Reading the interface of a minibinder against a Fis family transcriptional regulator

The starting design is a 71-residue helical minibinder that lays its first and third helices against a helix of the target, a Fis family transcriptional regulator from Gammaproteobacteria (possibly one domain of it).

Target sequence: MRFLFYFLKQIVECMKKTDKKYDKAIREALSDACNIALEEVPGFSWLTHQLNYSRFPQSLVVTAVFDTEAALSAAIRGQQDDYLRSVIKQHLASVGIVMRHAKRTIHFDSEEACQQAHSGNWQRRLSAKQAH

Starting binder: SLSMKEKQIIAARELIRIASKSPKLASALIEAESILRRIERAPEPTLEDAESLLKIVEENAEEIEKVEANQ

A model of the two together, with the target as the first chain:
């Protein structure tokens, strides 16, 4: 009798469906937050996230990217960094994800800084930030 | 109703029980025990742990079936 094999197959299939539902919900929530930021925060360009389901949801990190360092500095002076953190946090909460330490898990960056430090390679830049 | 964590613990314990009955499954037993400890200590179950248990069963399917057939 292959009970153990069948039981494990059902567990894995169920968990894969759950992860896919979270992936979709997170992308939609962050897309909505991104649209608000594009309309309201000058110099904001895009955002991205990183997630490891082995440490869910604590592993979720969001990076909001501005065009230039000058635009990012201006946004910080106008407290739009705190505003962006609140928008992101609220949209993720609407899909059941609570960011407990938003200042540590929501980062700000710029295309300009990535160009200077990593030749525009965001994959390298985002990986280097996690290593530290 | 059983939570996903409880289901994984049941699966890991069953694999350990089966593996303990055959010296050919000694490596599988060690792996399964390590995975069970990880599952028990984690606040939430992971797909990675469930996949690891399934891989052990797949890699040792013939011997597991022999042990179960002798029950």
């Amino acid at each position: 009798m292959r009970f153990l094999f069948y039981f494990l197959k059902q567990i894995v299939e169920c968990m894969k469906k759950t992860d896919k539902k979270y992936d979709k919900a997170i992308r939609e929530a962050l897309s909505d937050a991104c649209n608000i930021a594009l309309e309201e925060v000058p110099g904001f360009s895009w955002l991205t996230h990183q997630l490891n389901y082995s440490r869910f949801p604590q592993s979720l990190v969001v990076t909001a990217v501005f065009d230039t360092e000058a635009a990012l500095s201006a946004a910080i002076r106008g407290q739009q960094d705190d505003y962006l953190r609140s928008v992101i946090k609220q949209h993720l909460a609407s899909v059941g994800i609570v960011m407990r330490h938003a200042k540590r898990t929501i980062h700000f960056d710029s295309e300009e800084a990535c160009q200077q430090a990593h030749s525009g390679n965001w994959q390298r830049r985002l990986s280097a930030k996690q290593a530290h | 109703s059983l939570s996903m964590k409880e289901k994984q613990i049941i699966a890991a314990r069953e694999l350990i029980r089966i593996a303990s009955k055959s010296p050919k499954l000694a490596s599988a037993l060690i792996e399964a025990e390590s995975i069970l400890r990880r599952i028990e200590r984690a606040p939430e179950p992971t797909l990675e742990d469930a996949e690891s248990l399934l891989k052990i069963v797949e890699e040792n399917a013939e011997e597991i079936e022999k042990v179960e057939a002798n029950q």

From binder helix 1, Met4, Lys7, Ile10, Ala11 and Leu15 cover target Leu4, Phe7, Leu8, Ile11 and Met15. From helix 3, Leu47, Leu53, Leu54 and Val57 extend that coverage to target Phe5 and Val12, while Glu51 and Glu65 form salt bridges with target Lys16 and Arg2. Binder Thr46, in the loop before helix 3, rests against target Ser54.

All structures and binding effects here are computed, with none measured in a laboratory. Each mutant is built on and compared with the reference, meaning the best design so far, and all replacements are in the binder.

1. The first mutant, p.Ala42Asn, scores level with the starting design. Neither side chain makes a lasting target contact from this loop position, so the new amide has no evident partner. The starting design remains the reference.

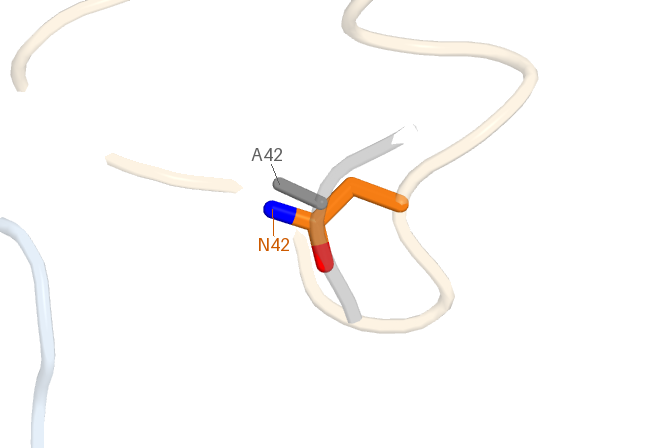
Close-up of p.Ala42Asn, with the old side chain gray and the new one orange; target residues, blue in these views, are too distant to appear. In every panel, a dashed line is a polar contact in that particular model; the description keeps to bonds found in a majority of the models.

2. Combining p.Met4Gln, p.Leu47Lys, p.Leu54His and p.Glu68Met is predicted to destabilize the complex severely. The mutant cannot be placed reliably, so its contacts are unknown. In the reference, Met4 covers target Ile11, Cys14 and Met15, Leu47 covers Val12, Met15 and Lys16, and Leu54 covers Phe5, Leu8 and Lys9. Making all three polar probably undermines the hydrophobic interface, though no single replacement can be blamed.

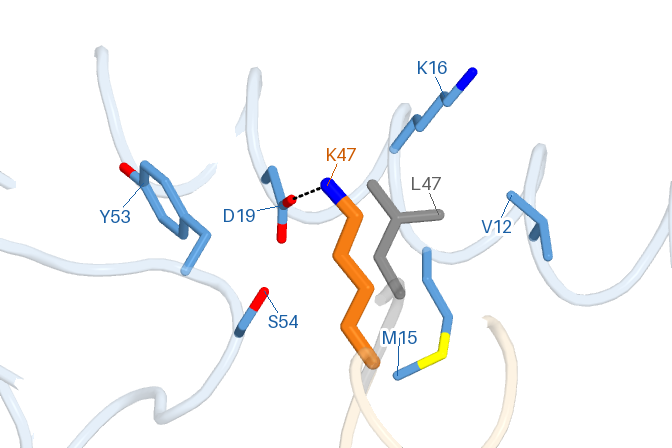
Close-up of p.Leu47Lys with target Val12, Met15, Lys16 and Asp19.

3. The replacement p.Glu44Asn is predicted to improve binding. Glu44 has no persistent partner, whereas Asn44 hydrogen bonds to the backbone of target Ser54 and Phe56 and adds a backbone-to-backbone bond with Ser54. Binder Pro43 also settles against target Arg55. A short, neutral amide can both donate and accept hydrogen bonds, which plausibly suits this exposed backbone. The gain comes despite losing the salt bridge from Glu51 to target Lys16, and this mutant becomes the reference.

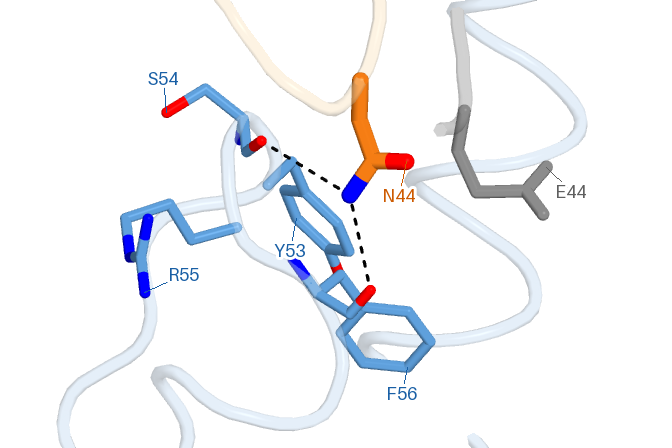
Close-up of p.Glu44Asn with target Tyr53, Ser54, Arg55 and Phe56.

4. With p.Glu68Pro, predicted binding is essentially unchanged, and the reference stays. Glu68, near the end of helix 3, touches target Met1 and hydrogen bonds to its backbone. Proline does neither, suggesting that this peripheral contact contributes little.

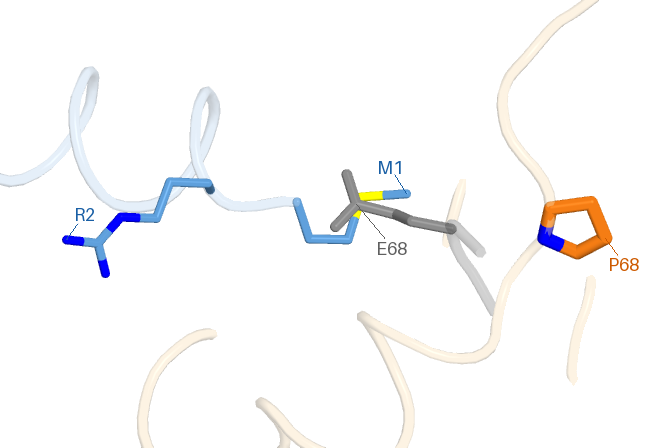
Close-up of p.Glu68Pro with target Met1 and Arg2.

5. The mutant p.Val57Phe scores below the reference. Valine fits against target Met1, Leu4 and Phe5, while phenylalanine meets Phe5 and Leu8. Helix 1 gains some contacts, but Met4, Lys7 and Ile10 lose theirs with target Met15, Ile11 and Phe7, respectively. The larger ring may be shifting how both helices sit, and valine is retained.

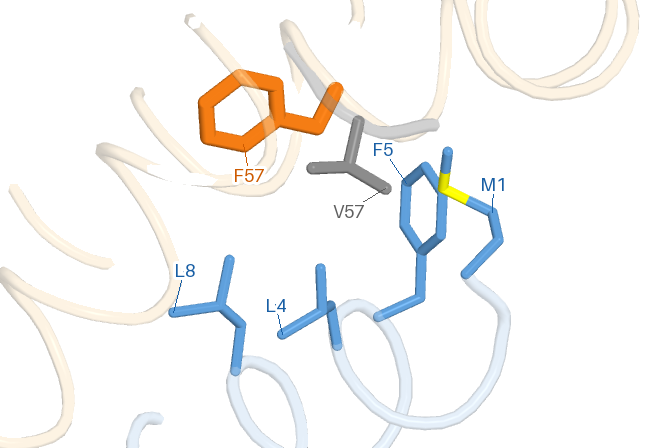
Close-up of p.Val57Phe with target Met1, Leu4, Phe5 and Leu8.

6. Introducing p.Glu65Val makes no appreciable difference to predicted binding. Both side chains lie against target Met1 in this comparison, so extra hydrophobicity late in helix 3 seems to offer nothing. Glu65 stays.

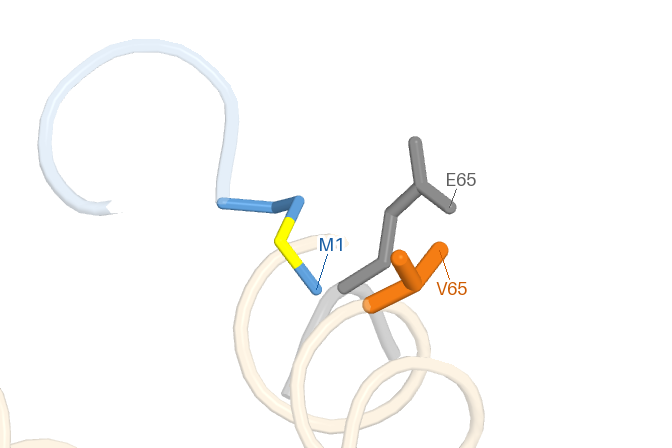
Close-up of p.Glu65Val with target Met1.

7. Together, p.Ile10Phe, p.Ala42Asn, p.Pro43Glu and p.Pro45Ala are predicted to stabilize the complex. Phe10 keeps isoleucine's contact with target Phe7 and also reaches Phe3. In the loop, Asn42 now touches target Ser54, Glu43 trades proline's contact with Arg55 for a hydrogen bond to Gln58, and Ala45 only grazes Met15, where proline sat more closely.

Binder Asn44 gains a bond to the target Tyr53 backbone, perhaps because removing two prolines lets the loop adjust. Aromatic packing and loop fit could both contribute, but their effects cannot be separated, and p.Ala42Asn alone was neutral in the starting design. All four enter the reference.

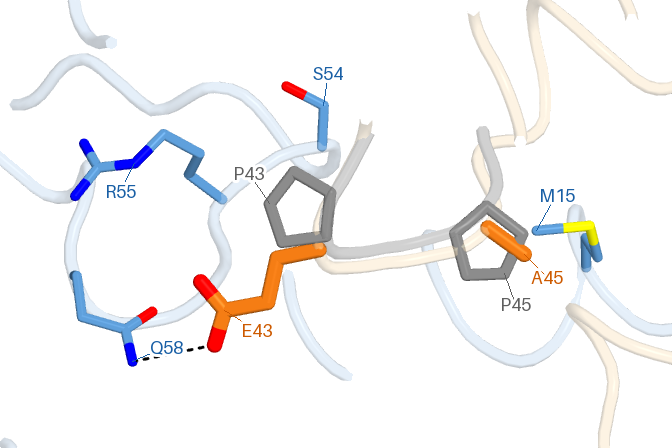
Close-up of p.Pro43Glu and p.Pro45Ala with target Met15, Ser54, Arg55 and Gln58.

8. The set p.Asn44Gln, p.Leu47Met, p.Glu51Gln and p.Glu65Pro is predicted to impair binding and is not kept. Gln44 still bonds to the target Phe56 backbone but loses the bonds to Tyr53 and Ser54. Met47 loses target Val12, which Gln51 still touches, and Pro65 gives up a salt bridge to target Arg2. Glutamine may be too long for the loop site, although the other replacements could share responsibility.

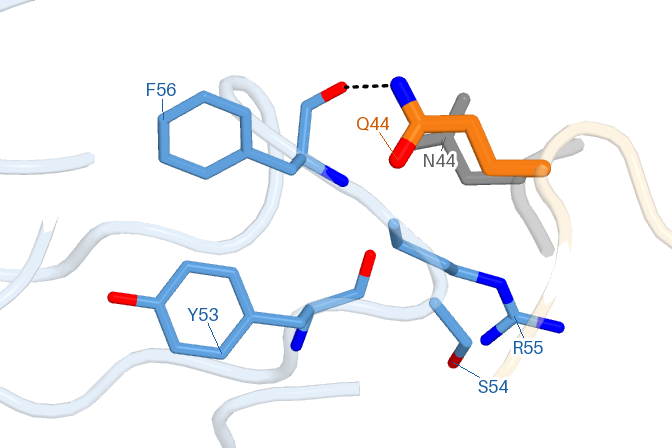
Close-up of p.Asn44Gln with target Tyr53, Ser54, Arg55 and Phe56.

9. On its own, p.Asn44Arg scores below the reference. Arginine preserves the bonds to target Tyr53 and Ser54, but lies against Phe56 without bonding to its backbone. This single replacement supports the inference that asparagine's compact amide fits better than a long, charged side chain, so Asn44 stays.

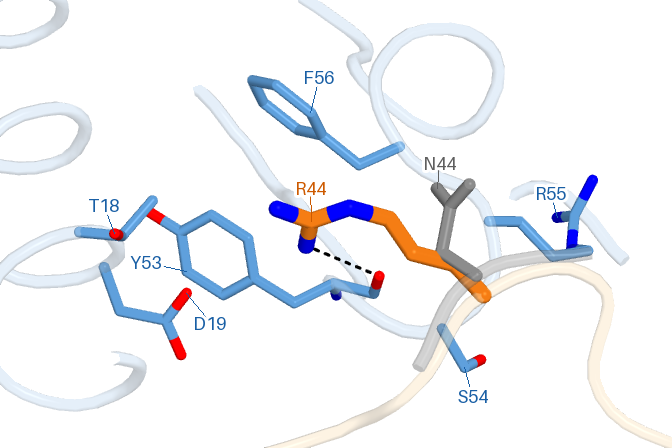
Close-up of p.Asn44Arg with target Asp19, Tyr53, Ser54 and Phe56.

10. For p.Asp49Asn, the predicted effect is negligible. Neither residue engages the target from this helix 3 position. A backbone hydrogen bond appears between binder Glu43 and target Ser54 without evident benefit, and the reference is unchanged.

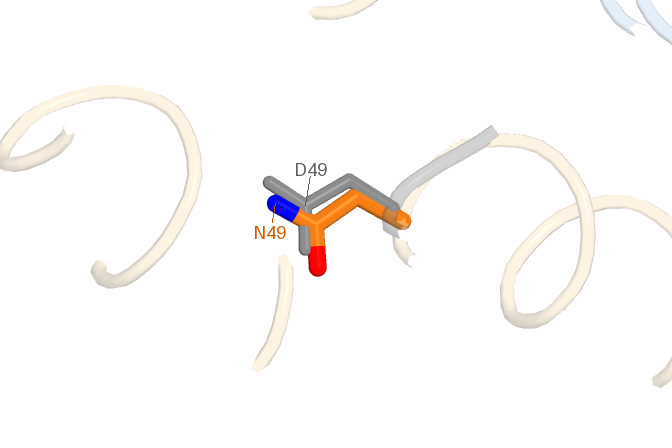
Close-up of p.Asp49Asn, with no target residue near enough to draw.

11. A mutant carrying p.Met4Phe, p.Glu14Tyr, p.Ala50Trp and p.Glu51Asp scores far below the reference. No dependable binding arrangement emerges. Ala50 normally sits just within reach of target Leu8, Ile11, Val12 and Met15, where tryptophan may find too little room. A rigid ring replacing flexible Met4 could also crowd target Ile11, Cys14 and Met15, but both explanations are conjecture.

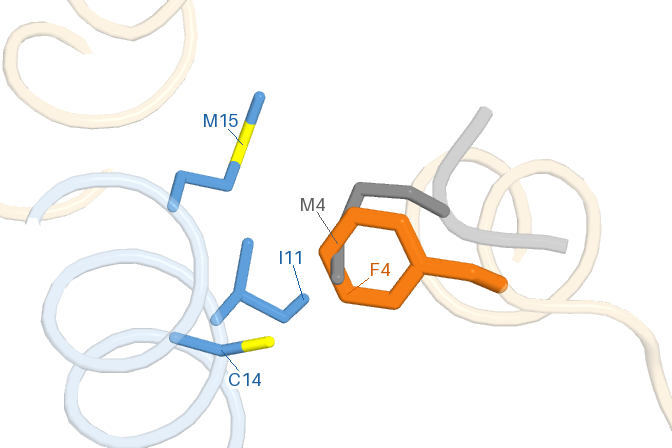
Close-up of p.Met4Phe, with the mutant laid onto the reference pose beside target Ile11, Cys14 and Met15.

12. The replacement p.Glu65Ala leaves predicted binding about where it is. Alanine still touches target Arg2 but cannot form glutamate's salt bridge, so that ion pair looks dispensable. The reference keeps Glu65.

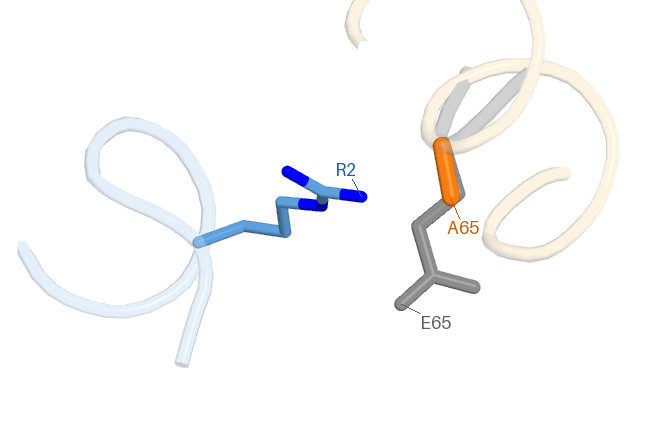
Close-up of p.Glu65Ala with target Arg2.

13. Substituting p.Thr46Gln is predicted to destabilize the complex. Threonine nestles against target Ser54, whereas glutamine only brushes Ser54 and Met15. The effect spreads along the binder loop: Asn42 loses target Ser54, and Asn44 loses its bonds to Tyr53 and Ser54. Compact Thr46, which is retained, probably helps position its neighbors.

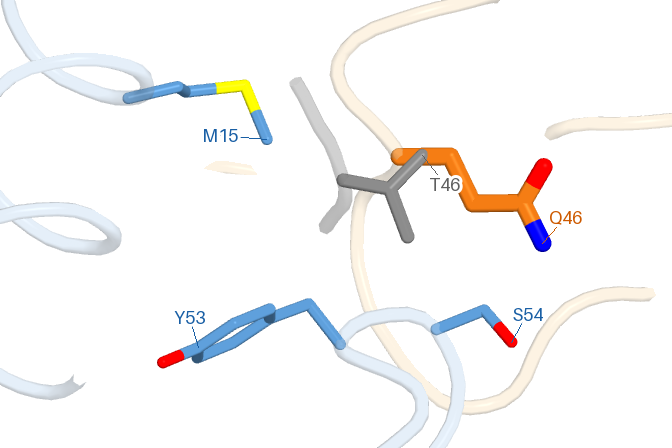
Close-up of p.Thr46Gln with target Met15, Tyr53 and Ser54.

14. The charge reversal p.Glu65Lys scores about the same as the reference and is not adopted. Lysine touches target Met1 instead of pairing with Arg2. With valine and alanine also tolerated, charge appears to matter little here.

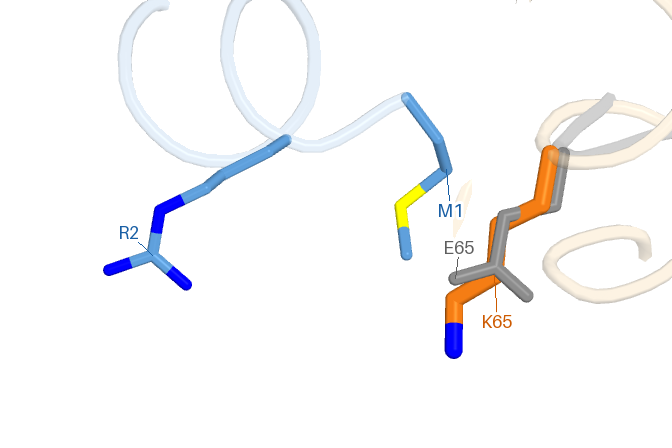
Close-up of p.Glu65Lys with target Met1 and Arg2.

15. With p.Gln8Leu, the mutant scores above the reference and replaces it. Gln8 in helix 1 only skims target Ile11 and Met15, while leucine sits firmly against Ile11. Binder Lys7 loses its contact with that isoleucine, and Thr46 gains target Tyr53. Covering a hydrophobic target residue with a hydrocarbon side chain instead of a polar amide is the likely benefit.

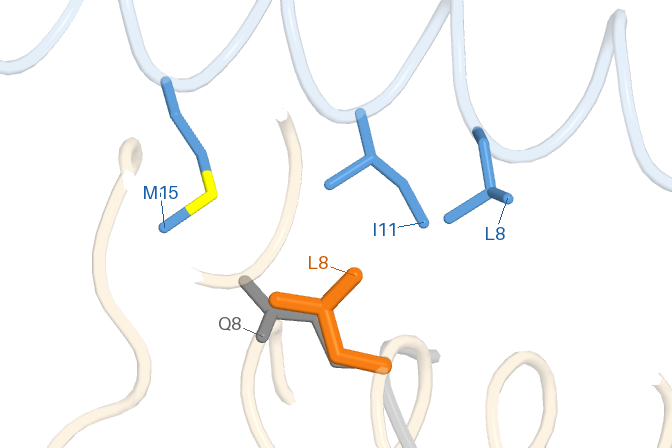
Close-up of p.Gln8Leu with target Leu8, Ile11 and Met15.

16. Jointly, p.Ala26Glu, p.Asn42Phe, p.Glu43Lys and p.Asn44Glu are predicted to impair binding sharply. Position 26, in helix 2, stays clear of the target. Phe42 and Lys43 make no lasting contact, and Glu44 loses all of asparagine's hydrogen bonds, hardly reaching target Ser54. The salt bridge from Glu51 to target Lys16 returns without rescuing the mutant. Loop detachment is the likeliest cause, consistent with glutamate's earlier showing at position 44.

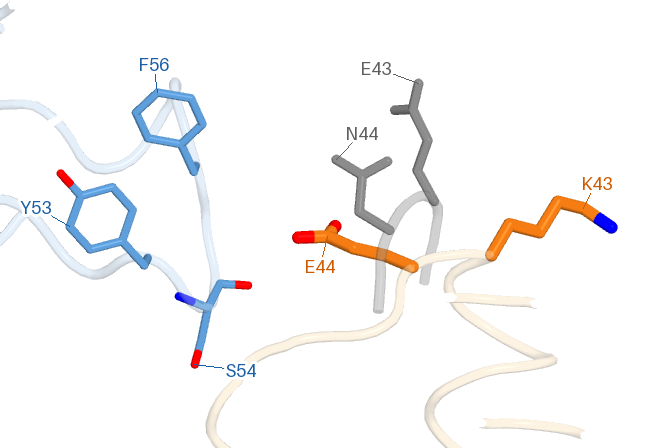
Close-up of p.Asn44Glu and p.Glu43Lys, with the reference binder laid onto the new pose near target Tyr53, Ser54 and Phe56.

17. The combination p.Asn44Tyr, p.Thr46Ile, p.Glu58Ile and p.Ile64Phe scores well below the reference, a large drop. Tyr44 merely grazes target Phe56 and makes none of the backbone bonds, while Ile46 keeps Ser54 but loses Tyr53. In helix 3, Ile58 and Phe64 preserve their predecessors' contacts with target Phe5 and Met1. The loop again seems the probable source of the loss.

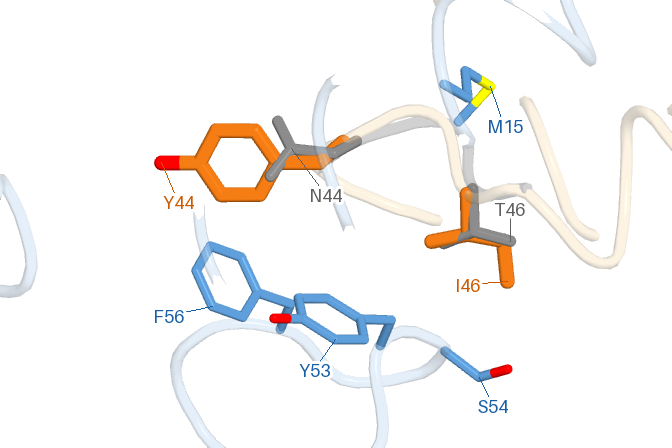
Close-up of p.Asn44Tyr and p.Thr46Ile, with the reference binder laid onto the new pose near target Met15, Tyr53, Ser54 and Phe56.

18. Making p.Leu8Ile, p.Ile18Val, p.Leu47Phe and p.Glu51Asp together is predicted to impair binding. Ile8 keeps target Ile11 and adds Met15, but Phe47 loses Met15. The shorter Asp51 scarcely reaches target Val12, and Val18 loses a faint contact with target Leu4. Side-chain shape and reach may matter even when chemical character is conserved, though the individual effects are unresolved.

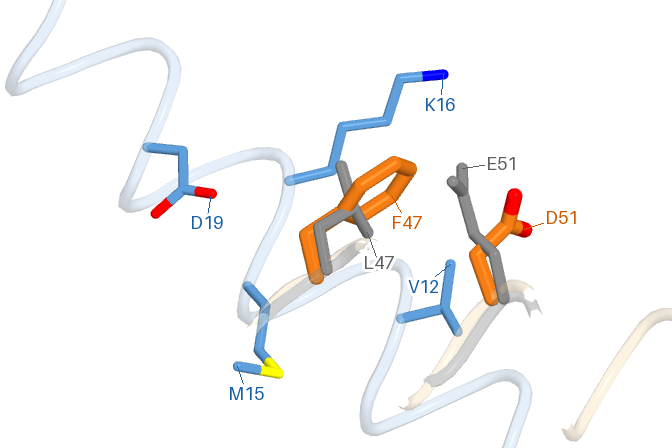
Close-up of p.Leu47Phe and p.Glu51Asp with target Val12, Met15, Lys16 and Asp19.

The best design overall is mutant 15, which carries p.Gln8Leu, p.Ile10Phe, p.Ala42Asn, p.Pro43Glu, p.Glu44Asn and p.Pro45Ala. It is predicted to bind far better than the starting design, with a confidently modelled interface.

Final binder: SLSMKEKLIFAARELIRIASKSPKLASALIEAESILRRIERNENATLEDAESLLKIVEENAEEIEKVEANQ

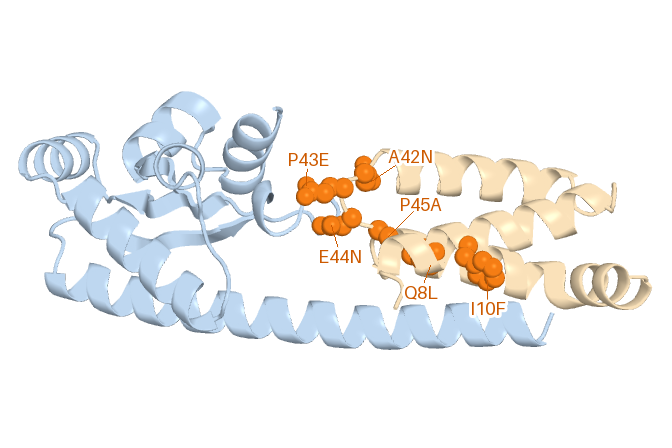
The whole final complex, with the target pale blue, the binder pale orange and side chains that differ from the start as orange spheres.

For this target, the predictions favor a close hydrophobic fit along its helix from Phe3 to Met15. Binder Met4, Leu8, Phe10 and Ala11 supply one side, and Leu47, Ala50, Leu53, Leu54 and Val57 the other. Leucine beats glutamine at position 8, and valine beats phenylalanine at 57. Phe10 reaches two target phenylalanines, though it is only tested alongside other replacements.

At the target's Tyr53 to Phe56 loop, the predictions favor backbone hydrogen bonds from a short, neutral Asn44, supported by compact Thr46. Binder positions 49, 65 and 68 tolerate the changes tried, and the salt bridges to target Arg2 and Lys16 appear expendable. They argue against longer or charged residues at 44, glutamine at 46, and making several of the hydrophobic contact residues polar or bulky at once.